Researcher: Which surface of the target does the binder cover? The target is a TfoX N-terminal domain-containing protein from Alphaproteobacteria.

Target: MAYDEGHATVMREDLFAAGDLPGSEEKRMFGGLCFLSFGNMVCGVHKGGGMYRVGPDRYETALALPGVEELSFTGRPMKGLVEVDDDVLGNDDTRKALTDLAMAFAATLPPKPPKKPKPAKGTQRKSR

Starting 69-residue minibinder: SMSDKEVKDILRDIIKSAKKALKKGILSEKDRVFFFKAALILNAMENDPKSPEAKALLNEAKSLVDKLQ

Predicted structure:
Amino acid sequence: MAYDEGHATVMREDLFAAGDLPGSEEKRMFGGLCFLSFGNMVCGVHKGGGMYRVGPDRYETALALPGVEELSFTGRPMKGLVEVDDDVLGNDDTRKALTDLAMAFAATLPPKPPKKPKPAKGTQRKSR
Amino acid sequence: SMSDKEVKDILRDIIKSAKKALKKGILSEKDRVFFFKAALILNAMENDPKSPEAKALLNEAKSLVDKLQ
Repeated sequence: MAYDEGHATVMREDLFAAGDLPGSEEKRMFGGLCFLSFGNMVCGVHKGGGMYRVGPDRYETALALPGVEELSFTGRPMKGLVEVDDDVLGNDDTRKALTDLAMAFAATLPPKPPKKPKPAKGTQRKSR
Repeated sequence: SMSDKEVKDILRDIIKSAKKALKKGILSEKDRVFFFKAALILNAMENDPKSPEAKALLNEAKSLVDKLQ
């Protein structure tokens, strides 16, 4: 198991306590767990920590919280994404504040369109 | 020079390759975290490609794609 089930549980509880995600779903990927609202990623847990999508306007507020760091990708910070280690996930105050910031940003996003059914194999009627 | 659609398609291909590596047991723990992050970036770009967040993520993805090509 690549992520801590206890951390996933407290993250899920934070989302519920903050009013729950509209259009809520959970997806496992690469040994982590992602929480989504209408197909938009909100937060997640992986081995060693978690990630929150707080968006550009709430980014500096999130970074001011204890132990919250920029999420780095290819050695570059990704504005609007933050990451935390297991110690921060164990800090109820900081974890809940991040959840509030992430849910506020998620509420500004349009729902992702529903996935379309794939055409049957061998069907090539379209565009002919 | 690459369109938003081209970058998204390349990221999907990279993630697909990483899923194959995961099934083969050759994806390290650090690489798993990396591709979890990449999946977040792809999700953000699909939702609002004109947002400042998506534009920044797209630029980082283009840099990665250029390095891998």

Modeller: It covers a largely hydrophobic face of strands, flanked by loops bearing target F30 and F73. Binder helix 2 makes most of the contacts. Structures and binding effects alike are computed estimates awaiting experimental confirmation.

Researcher: If the starting design acquires E29I/N47E, which way would binding move?

Modeller: Probably nowhere; the prediction stays flat, so the start remains the running best. On helix 2, I29 loses the salt bridge to target K47, while E47 trades a hydrogen bond to target N40 for a salt bridge to target R53. These may cancel.

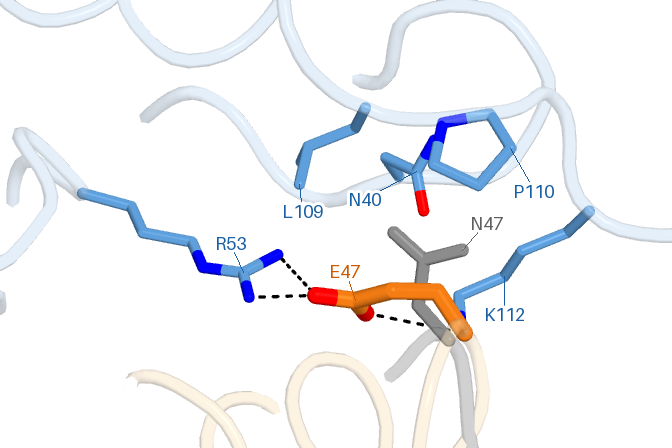
N47E, with the old side chain gray, the new one orange, and target residues including N40, R53 and K112 blue. In every panel, a dashed line is a polar contact in that particular model; some don't hold up in repeat predictions, and the text doesn't count them.

Researcher: Does E29D/R32K/F34M hold on more tightly?

Modeller: Seemingly not; its predicted grip is similar, and it is set aside. Along helix 2, D29 keeps the bridge to target K47 and K32 still meets target F30. M34 only grazes target F73, where phenylalanine lay against F73 and T74, suggesting that the binder's ring is dispensable.

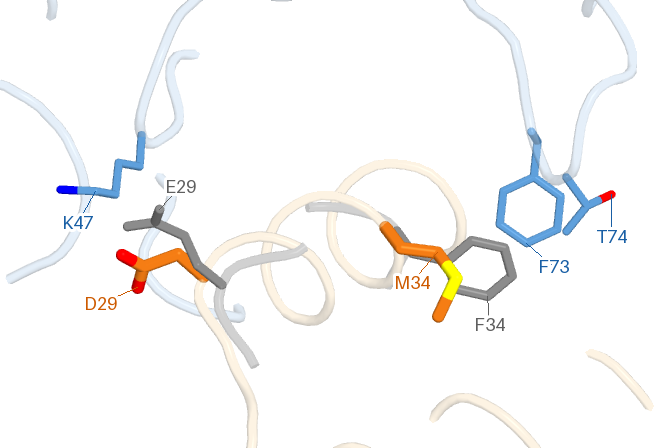
E29D and F34M beside target K47, F73 and T74.

Researcher: Estimate whether R32I/N43L improves, impairs or maintains binding.

Modeller: It is predicted to impair it greatly. I32 still touches target F30, but leucine cannot make the side-chain hydrogen bonds from binder N43 to the backbone of target G39 and M41. That is a plausible cause, though neither edit is isolated.

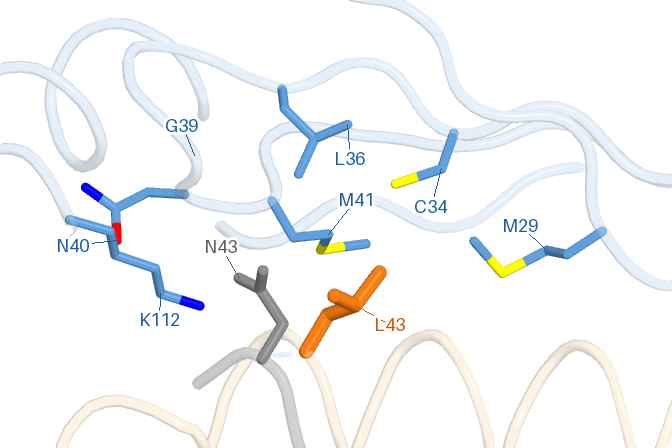
N43L near target M29, G39, M41 and K112.

Researcher: I would appreciate your view: does R32K/L40N make the binder stick better?

Modeller: Yes, predicted binding improves greatly, making this candidate the running best. K32 meets target F30 as arginine did. Midway along helix 2, N40 keeps leucine's contacts with target M41 and M51 but leaves C34. The contacts don't explain so large a gain.

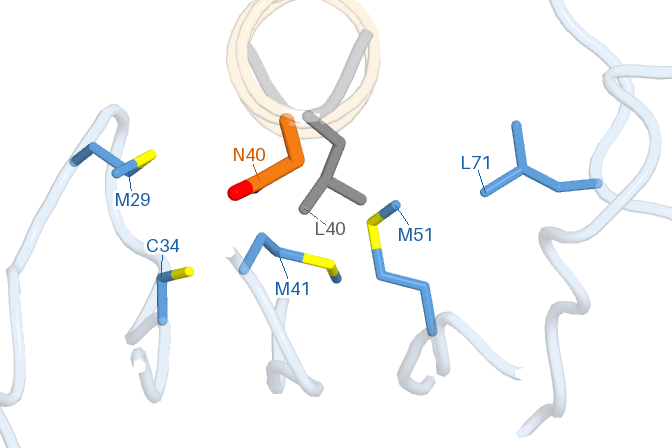
L40N beside target C34, M41 and M51.

Researcher: Suppose the running best acquires L11I/F34K/N40F. Where does binding go?

Modeller: Downward, the prediction says. Helix 1 position 11 has no steady contact either way, and K34 largely withdraws from target F73 and T74. F40 reaches further across the strands, adding target residues such as V42, C43 and L81, so more contact need not mean a better candidate.

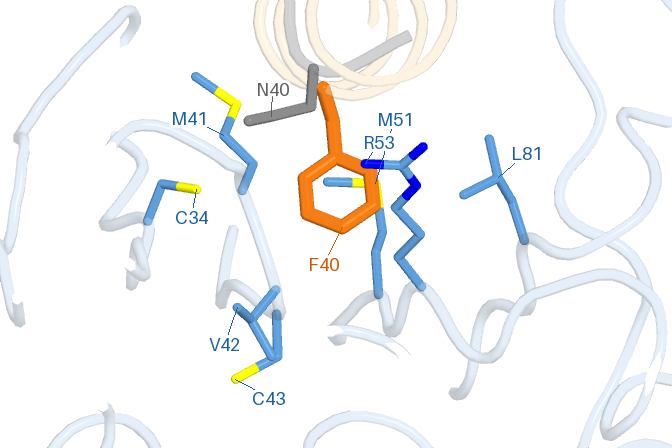
N40F among target M41, V42, C43, M51 and L81.

Researcher: Is the grip of R12Y/F35V any tighter?

Modeller: No, its modelled grip loosens sharply. Neither residue at helix 1 position 12 steadily touches the target. On helix 2, V35 still meets target F30, but binder L27 loses that contact. Small valine may cover the target's ring less well than phenylalanine.

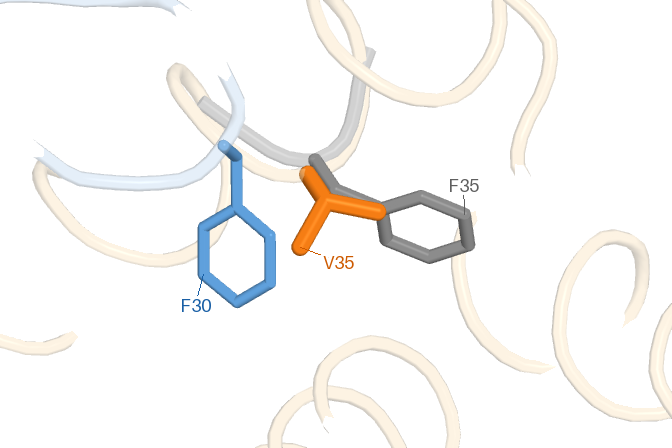
F35V beside target F30.

Researcher: Would K16Y/F35I improve, impair or maintain binding?

Modeller: Severe impairment is expected. Position 16 on helix 1 stays off the interface, and I35 retains contact with target F30. Isoleucine and valine both branch near the backbone, which may suit this helical site poorly, although each comes with a tyrosine edit that could contribute.

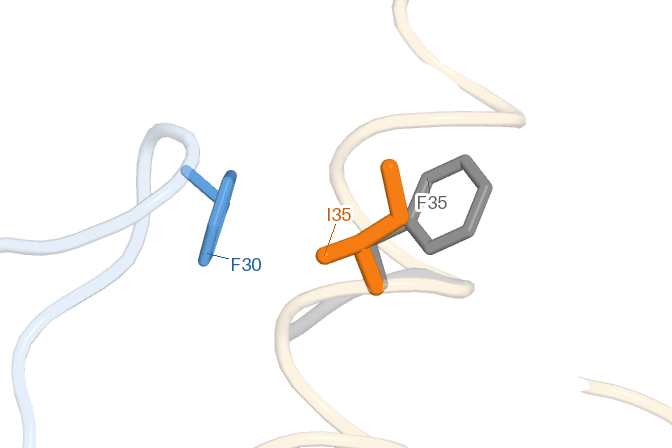
F35I beside target F30.

Researcher: In your view, does V33F/F36V/E53V stick better?

Modeller: No, predicted binding is far worse, and the candidate cannot be placed reliably on the target. In the running best, V33 touches target H46 and K47, helix 3's E53 pairs with target R53, and F36 nestles among target M29, C34, H46 and M51. Shrinking that ring may remove an anchor, but any of these edits could matter.

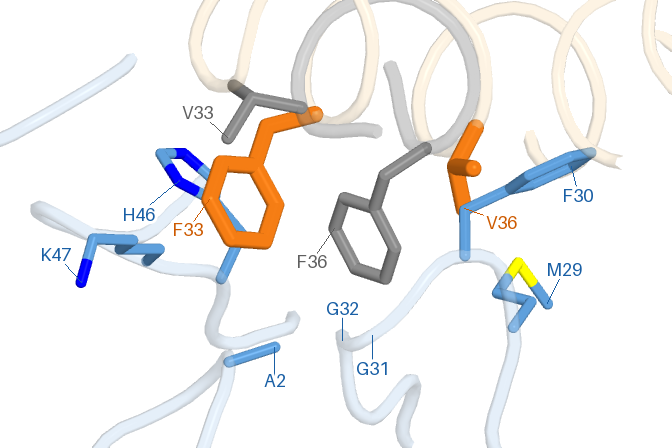
F36V and V33F laid onto the earlier design's pose, near target M29, G32, H46 and K47.

Researcher: With I41R/Q47's predecessor edited too, that is I41R/N47Q, which direction would binding take?

Modeller: Upward, by the prediction, and this becomes the running best. On helix 2, R41 keeps isoleucine's contacts with target L71, F73 and M78, while its polar tip hydrogen-bonds to the backbone of target R76 and P77. Q47 adds a hydrogen bond to target N40. The binder also shifts: helix 1 leaves target F30 for F73 and R76.

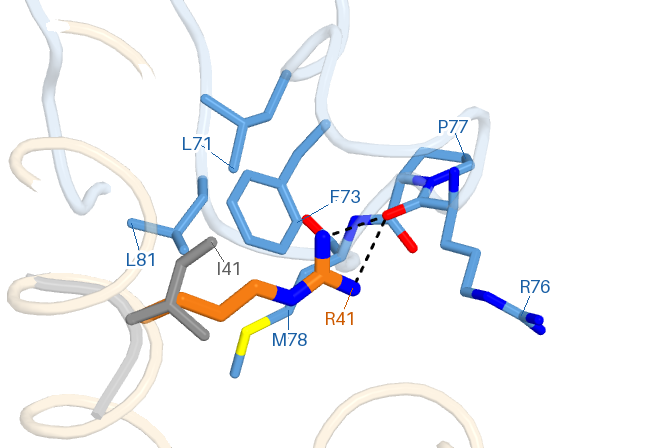
I41R among target L71, F73, R76, P77 and M78.

Researcher: Does F34Y/R41L hold the target more firmly?

Modeller: Seemingly not; its computed hold is much weaker. Y34 keeps target F73 but loses T74. L41 still touches target F73 and M78 but lacks arginine's hydrogen bonds, and helix 1 swings back to target F30. Those bonds may stabilize the shifted pose.

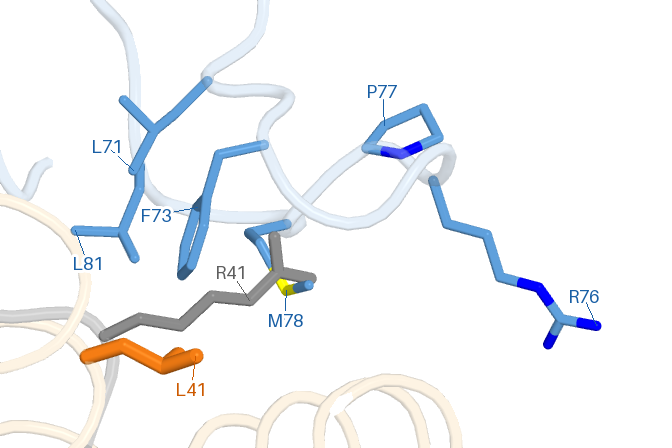
R41L near target F73, R76, P77 and M78.

Researcher: What is your estimate for I14R/K67A?

Modeller: It impairs predicted binding. I14 on helix 1 rests against target F73, whereas R14 finds no steady partner, and binder D13 loses its salt bridge to target R76. Position 67 on helix 3 has no steady contact either way, so the lost hydrophobic contact seems the likelier cause.

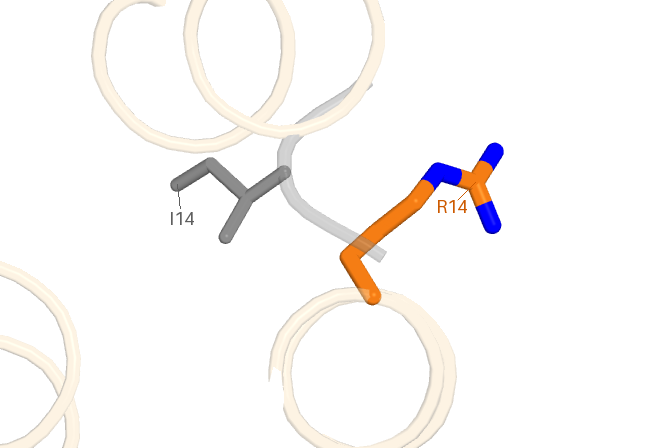
I14R, with the old binder laid onto the new pose and no target residue close enough to draw.

Researcher: Does E29D/R41I/N43Q make the binder stick better?

Modeller: No, it makes computed binding much worse. D29 gains a salt bridge to target K47, but I41 loses the bonds to the backbone of target R76 and P77, and the pose shifts back. The longer Q43 still bonds to target G39 but no longer to M41.

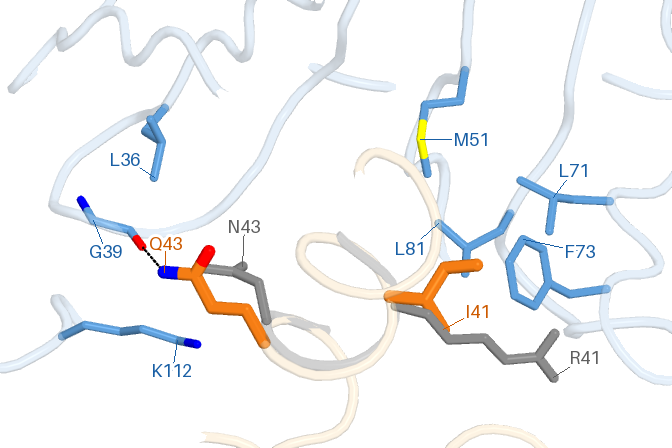
R41I and N43Q with target G39, L71, F73 and K112.

Researcher: If the running best takes on F34K/N40I/R41I, how would binding move?

Modeller: Steeply downward in the prediction. K34 loses target T74, and I40 exchanges target M51 for C34. I41 keeps hydrophobic contacts without the hydrogen bonds, and helix 1 again returns to target F30. That recurring pattern points to binder R41, though it is never edited alone.

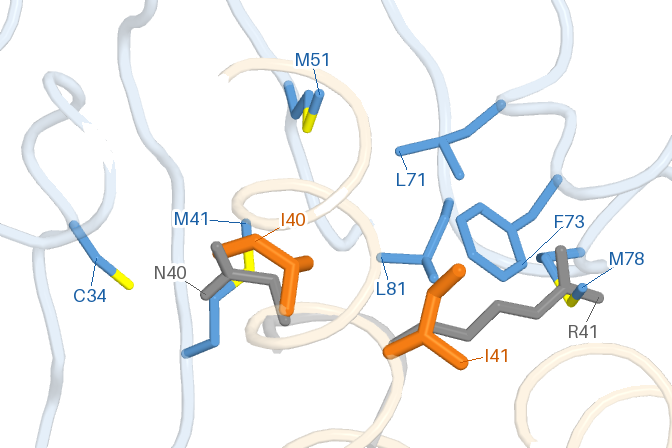
R41I and N40I with target C34, M41, M51, F73 and M78.

Researcher: Does S1W/K32N/A44F grip more tightly?

Modeller: No, its predicted grip is far looser. W1, at the binder's tip, has no steady contact, and N32 still meets target F30. On helix 2, F44 touches target R53 and M78 as alanine did, but the backbone hydrogen bond to R53 disappears. Perhaps the ring is too bulky there.

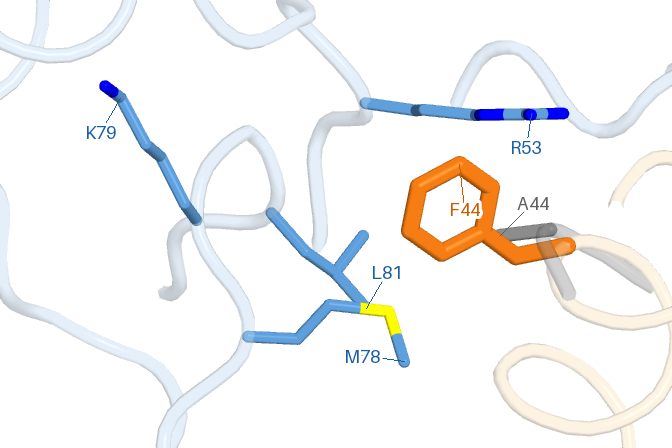
A44F beside target R53, M78, K79 and L81.

Researcher: Estimate the effect of D9W/F35L/N40F.

Modeller: It is expected to maintain binding, so the running best stands. W9 on helix 1 meets target R76 as aspartate did, though binder D13 loses its bridge there. F40 again spreads across the strands. L35 keeps target F30; leucine may suit the helix better than valine or isoleucine, but the pose and accompanying edits also differ.

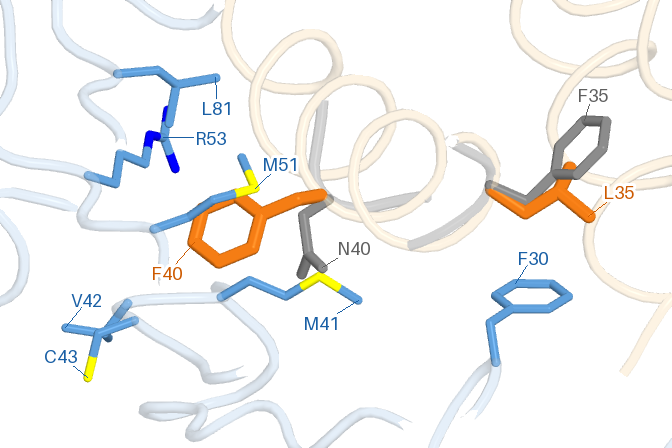
N40F and F35L with target F30, M41, M51 and R53.

Researcher: And your view of F34A/M45L/Q47N: does it stick better?

Modeller: Yes, predicted binding improves, and these helix 2 edits are kept. L45 settles against target M78, which methionine only brushed. A34 retains target F73 while losing T74, and binder S17 now reaches F73, perhaps using the freed space. N47 preserves the hydrogen bonds to target N40 and R53. No single edit can take the credit.

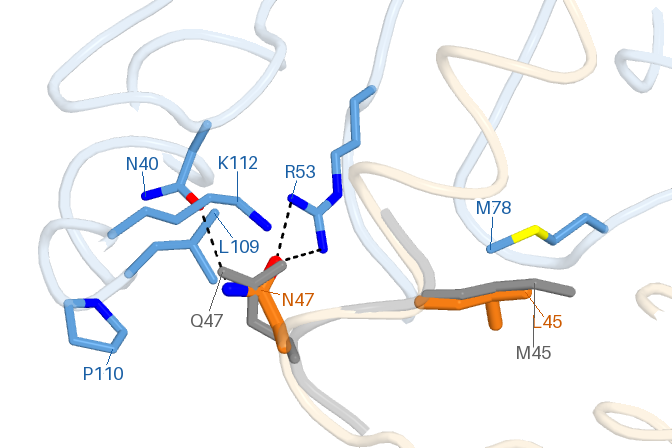
Q47N and M45L near target N40, R53 and M78.

Researcher: Which candidate is best overall?

Modeller: That one, carrying R32K/F34A/L40N/I41R/M45L relative to the start. It is predicted to bind far better than the start, with a confidently modelled interface.

Its sequence: SMSDKEVKDILRDIIKSAKKALKKGILSEKDKVAFFKAANRLNALENDPKSPEAKALLNEAKSLVDKLQ

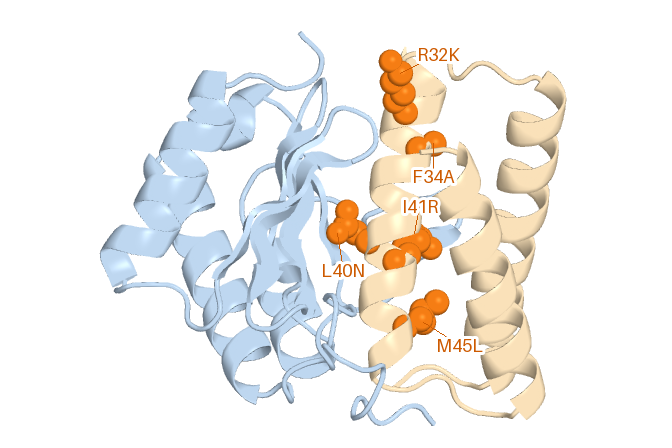
The whole final complex, with the target pale blue, the binder pale orange, and side chains that differ from the start as orange spheres.

Researcher: What does this target want from a binder?

Modeller: The predictions favor a helix with a hydrophobic centre and well-placed hydrogen bonds. They favor aromatic F36 on the target's strands, F35 or possibly leucine against target F30, I14 against target F73, and L45 against target M78. Binder R41 and N43 supply polar tips for the target's backbone, and binder N47 bonds to target N40 and R53. Asparagine at binder position 40 accompanies a large gain for unclear reasons, and position 34 needs no ring.

Because the edits come in groups, the cautions are inferences: on the binder, avoid valine or isoleucine at 35, shrinking 36, purely hydrophobic residues at 41, leucine or glutamine at 43, bulk at 44 and arginine at 14.